Side-chain replacements in a minibinder against a Halomonadaceae protein-tyrosine-phosphatase

The target is a protein-tyrosine-phosphatase from Halomonadaceae: MIRVLFVCLGNICRSPMAEGLFLQGVQRKALEDRIEIDSCGVGDYHVGEPPDPRAQREAHQRDADISDLRGRVIRPDDFERFDYILCMDADNLSALRRMAPRDRRAHVGLLMDFSHEGTGVEIGDPYFGNTDNFEQVADQIAAGCQGLLEHIERREALG

The starting binder is: QFIGDFYRRRFKKGLEIFKKEAEEGPPSPEQLKIIELLEEFSQRDASREEISEIFELVKDYKENNPQ

All structures and binding outcomes here are computed predictions, not measurements.

1. Is F6M tolerated without loss of predicted affinity? Yes, and it even improves. On the binder's first helix, F6 rests against target D91 and A95. Methionine keeps D91 and trades A95 for target L9 and V42, so its flexible chain probably reaches this hydrophobic patch more easily than a rigid ring. The variant becomes the parent sequence, on which further replacements are made.

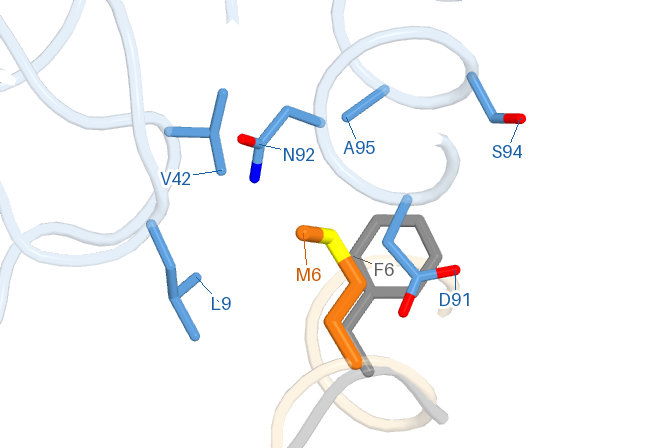
F6M, with the old side chain gray, the new one orange, and target L9, V42, D91 and A95 among the residues in blue. Throughout, dashed lines are the polar contacts of just the one model drawn; a bond that most other predictions lack is treated as absent in the text.

2. Does Q1S+F2E weaken modelled binding? No, it strengthens it. In the binder's opening loop, position 1 makes no lasting contact either way. F2 lies against target S94, A95 and R98, whereas glutamate hydrogen-bonds to S94 and the A95 backbone. These bonds may help, but neither replacement is tested alone. Both are carried forward.

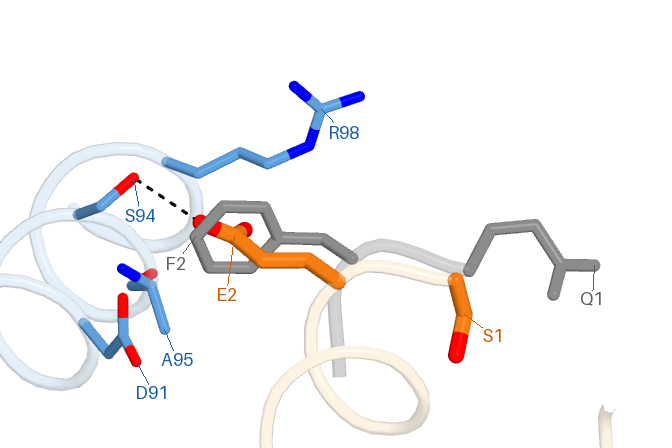
Q1S+F2E with target S94, A95 and R98.

3. Is the target predicted to be bound less tightly after K13A+R48Y+V58I+K62G? Yes, less tightly. Binder K13 and K62 give up hydrogen bonds to the target backbone at D125 and Y127. On the third helix, Y48 still meets target Y45 but cannot reproduce arginine's salt bridge to target D44, while I58 keeps valine's contact with target F128. The lost polar contacts are a likely cause, and the parent sequence stands.

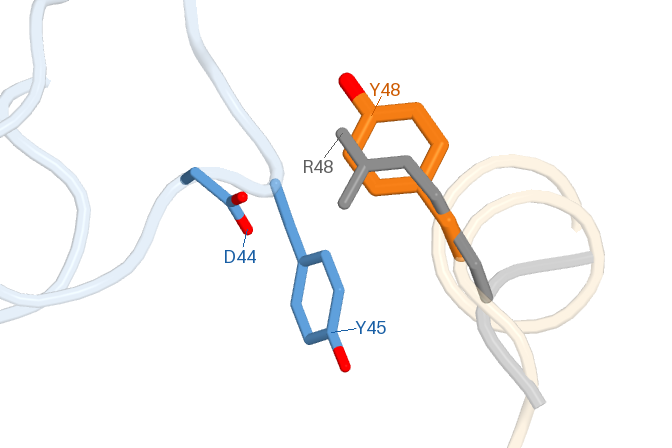
R48Y with target D44 and Y45.

4. Had the binder carried R10Y+K62R, would it be expected to hold the target more firmly? No, about as firmly as before. On the first helix, Y10 exchanges a salt bridge with target D125 for a hydrogen bond and removes a positive charge near target R14. Binder R62 bonds to the target backbone at F128 instead of Y127. Gains and losses may cancel, and neither replacement is kept.

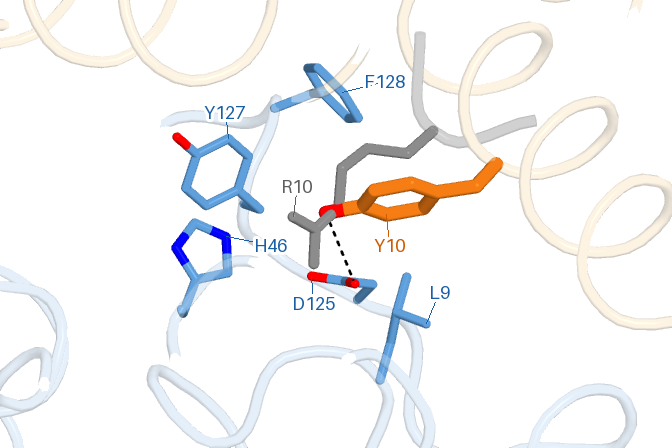
R10Y with target L9, D125, Y127 and F128.

5. Suppose R10L+S52A were present. Would the binder be predicted to bind more poorly? No, better. Binder L10 gives up the salt bridge but lies against target D125 and F128. A neutral side chain plausibly relieves repulsion from target R14, although the tyrosine variant suggests that removing the charge is no guarantee of a gain. Binder position 52, on the third helix, has no stable contact before or after. Both replacements join the parent sequence.

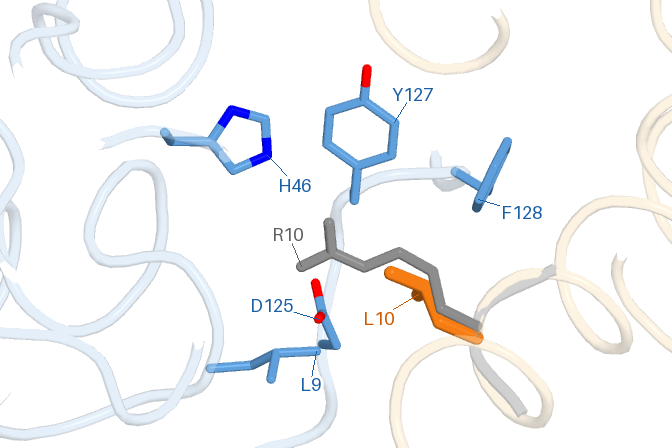
R10L with target D125, Y127 and F128.

6. Is E56R+K62R+E63L tolerated without loss of computed affinity? Yes, and it rises. All three sit on the binder's third helix. R62 hydrogen-bonds to the target backbone at F128 and G129, a job suited to arginine's several donors, despite remaining near the positive target R54. Binder R56 only grazes target Y127, and L63 has no steady partner. The backbone bonds are a plausible but unproven cause, and all three replacements are kept.

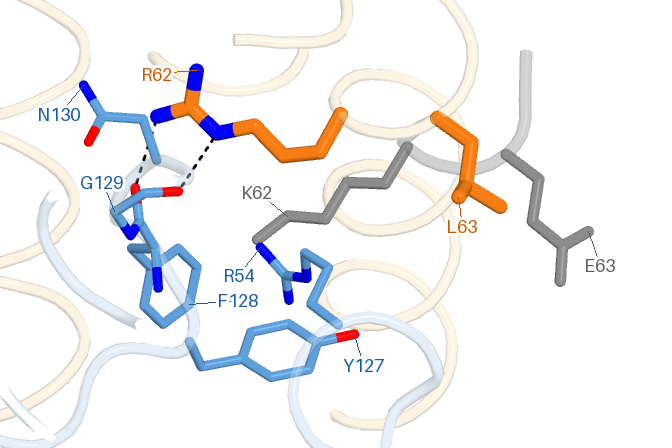
K62R+E63L with target R54, F128 and G129.

7. Does G25K+Q67N weaken predicted binding? No, it looks unaffected. Binder loop position 25 makes no regular contact with either side chain. At the binder's tail, the shorter asparagine loses a backbone hydrogen bond to target T131 and only brushes target N130, suggesting that these contacts matter little here. The parent sequence is unchanged.

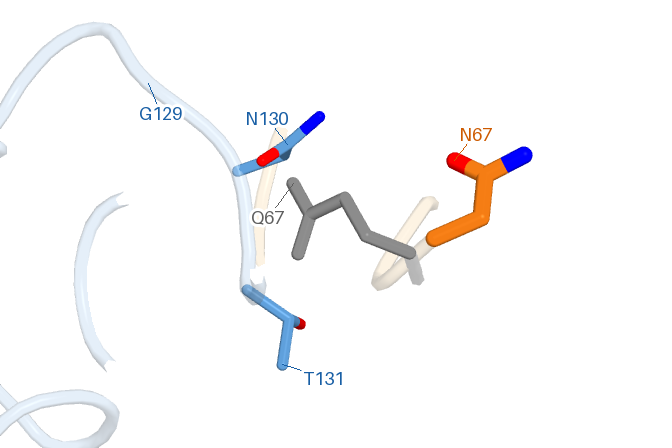
Q67N with target N130 and T131.

8. Will the modelled target be bound less tightly after E2R+I54W? Yes, less tightly. In the parent sequence, binder E2 forms a salt bridge with target R98 besides its two hydrogen bonds. Arginine loses these and brings like charges together. On the third helix, W54 gains contact with target F128 while binder F11 and L38 lose it, perhaps through crowding. Either change could be responsible, and both are dropped.

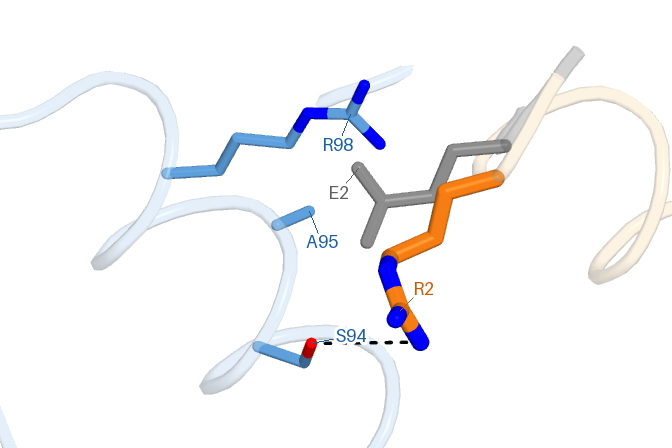
E2R with target S94, A95 and R98.

9. With R9L+L10A, would the binder be expected to hold on more firmly? No, less firmly. On the first helix, leucine cannot replace the salt bridge from binder R9 to target D91. Alanine at binder position 10 loses target D125 and scarcely reaches target F128. Both charge pairing and packing appear to suffer, and the variant is set aside.

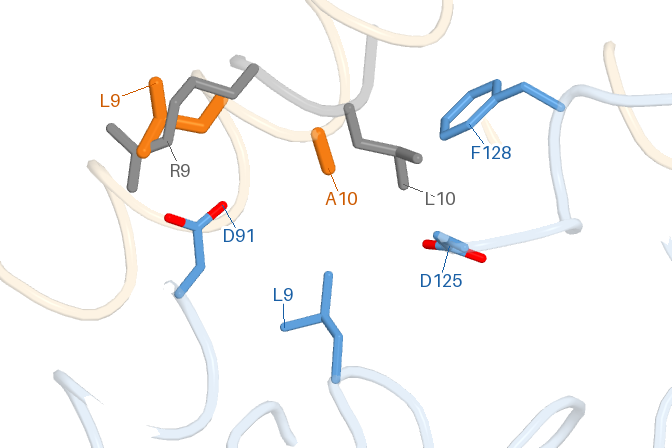
R9L+L10A with target L9, D91, D125 and F128.

10. Suppose G14W+F55Q were present. Would predicted binding be poorer? Yes, far poorer. On the third helix, F55 lies against target H46, Y127 and F128, and glutamine loses both H46 and a backbone hydrogen bond with Y127. On the first helix, W14 adds contacts along target D125, P126, F128 and G129, yet binder I17 loses F128. The missing ring, the added bulk or both may outweigh the new contacts. Neither replacement is kept.

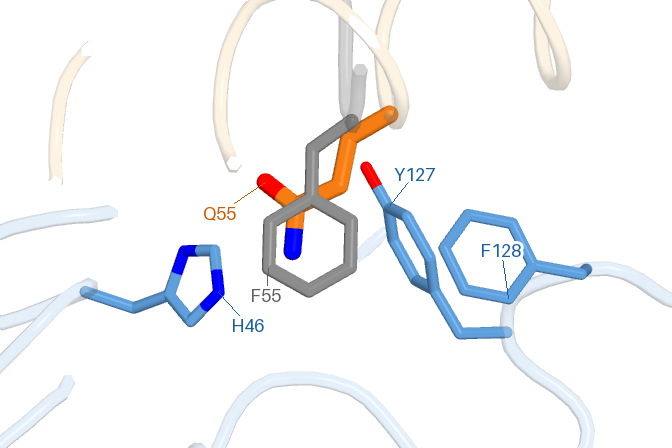
F55Q with target H46, Y127 and F128.

11. Is V58G+K59R tolerated without loss of modelled affinity? Yes, and it even improves. On the third helix, glycine surrenders most of valine's contact with target Y127 and F128. Binder position 59 leaves target P53, forms a salt bridge with target D52 and lies against Y127, though near the like charge of target R54. Binder I54 also settles against F128. These gains plausibly repay the loss, and both replacements are carried forward.

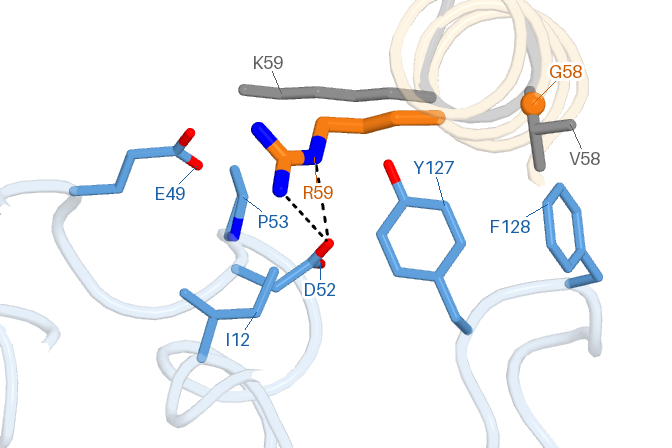
V58G+K59R with target D52, P53, Y127 and F128.

12. Does E2K+R62P weaken computed binding? Yes, greatly. Binder K2 forfeits glutamate's hydrogen bonds and its salt bridge with target R98. Binder P62 loses the bonds to the target backbone at F128 and G129, and proline may also distort the third helix, where R59 loses its bridge to target D52. The parent sequence stays as it is.

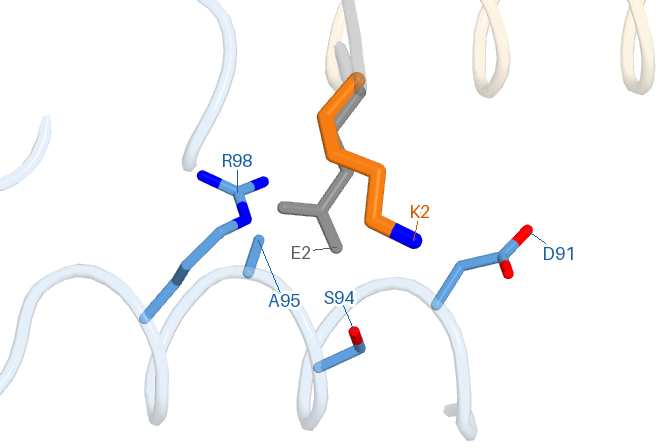
E2K with target S94, A95 and R98.

13. Is the target expected to be bound less tightly after L38F+R48N+R62Y? Yes, much less tightly. On the second helix, F38 meets target F128 as leucine does. Binder N48 gains a hydrogen bond to target Y45 but loses the salt bridge to target D44. Binder Y62 keeps the backbone bond to target F128 but not to G129. Removing two arginine anchors is the likeliest explanation, and the variant is discarded.

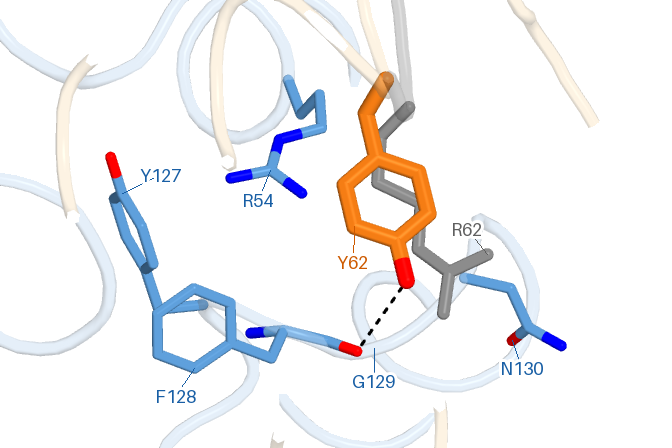
R62Y with target R54, F128 and G129.

14. Had the binder carried I17M+F55H, would its predicted hold be firmer? No, about the same. On the first helix, M17 rests on target G129. Binder H55 loses target F128 but preserves the contacts with target H46 and Y127, including the backbone hydrogen bond. Histidine's flat ring seems to stand in for phenylalanine better than glutamine does, although the accompanying replacements differ. The parent sequence is retained.

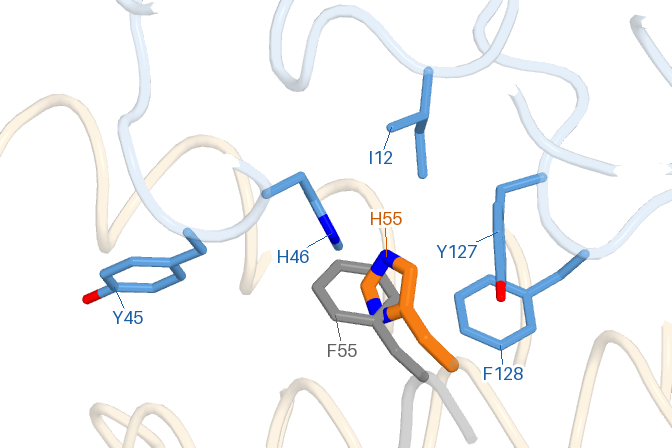
F55H with target H46, Y127 and F128.

15. Suppose E2Y+Y7V+R48K+L63E were present. Would this be a poorer binder in the model? Yes, a far poorer one. Binder Y2 loses the salt bridge to target R98, and binder K48 keeps its bridge to target D44 but leaves target Y45. On the first helix, V7 still touches target L9 and Y45, presumably with less surface. Binder E63 puts a charge against target P53, where leucine now sits. Several losses may add up, and none of these replacements is kept.

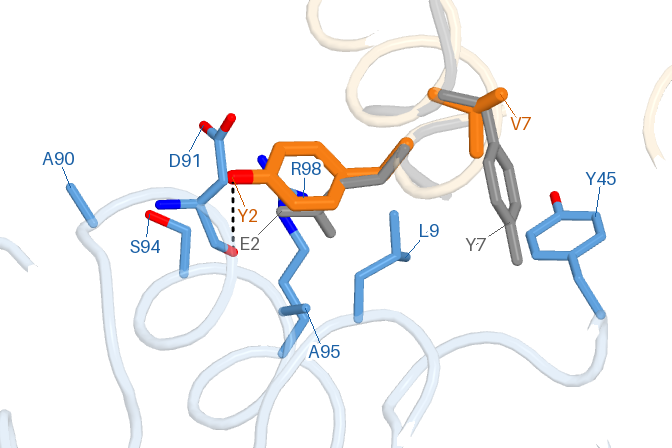
E2Y+Y7V with target L9, Y45, S94, A95 and R98.

16. Is M6L+L63E tolerated without loss of predicted affinity? No, some is lost. Binder L6 retains target L9 and D91 but misses V42, consistent with methionine's longer reach being useful. Binder E63 only skims target P53, whose nonpolar ring probably suits leucine better. The two effects cannot be separated, and the parent sequence stands.

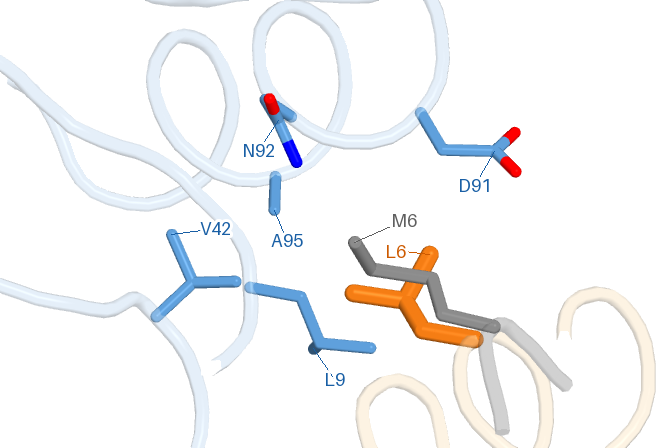
M6L with target L9, V42 and D91.

17. Does E2F+L15Y+N64A+Q67N weaken modelled binding? No, it strengthens it. Binder F2 trades glutamate's polar bonds for packing across target S94, A95 and R98. Binder positions 15 and 64 remain without steady contacts, while N67 brushes target T131 and binder P66 gains a backbone hydrogen bond to it. Since variant 2 improves with the opposite replacement at position 2, the contacts do not readily explain this gain. All four replacements are kept.

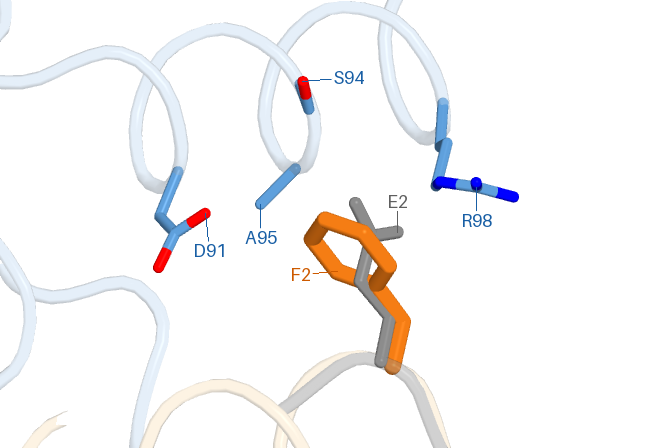
E2F with target S94, A95 and R98.

Variant 17 is the best overall, and is predicted to bind far better than the starting design: SFIGDMYRRLFKKGYEIFKKEAEEGPPSPEQLKIIELLEEFSQRDASREEIAEIFRLGRDYRLANPN

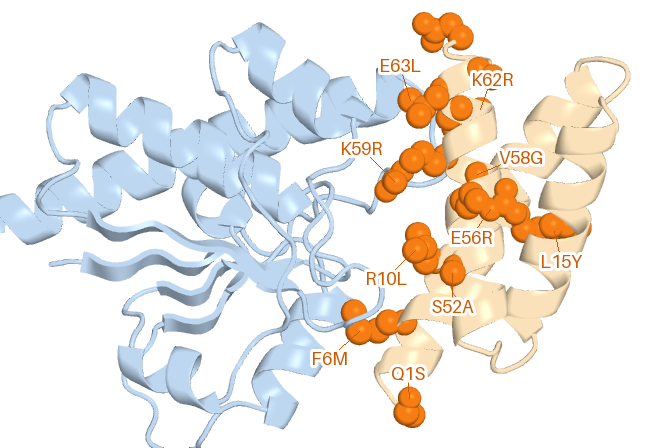
The whole final complex, with the target pale blue, the binder pale orange and side chains that differ from the start as orange spheres.

The predictions favor a binder that surrounds target F128 with hydrophobic side chains, here L10, F11, F18, L38, I54 and F55. A ring at binder position 55 also covers target H46 and Y127. Binder Y7 and I51 lie against target Y45, and a long, flexible M6 reaches target L9 and V42.

Around this core, the favored designs carry arginines: binder R9 pairs with target D91, R48 with target D44 and R59 with target E49 and D52, while R62 bonds to the target backbone at F128 and G129. Binder position 2 accepts glutamate or phenylalanine, and leucine appears to suit position 63.

The predictions disfavor variants that put a positive residue beside target R98, remove the salt bridges to target D44 or D91, or place glycine, proline or tyrosine at binder position 62. They also disfavor those with binder V7, A10 or Q55, or an added tryptophan against target F128. Only F6M is tested alone, so the other preferences are inferred from combined replacements.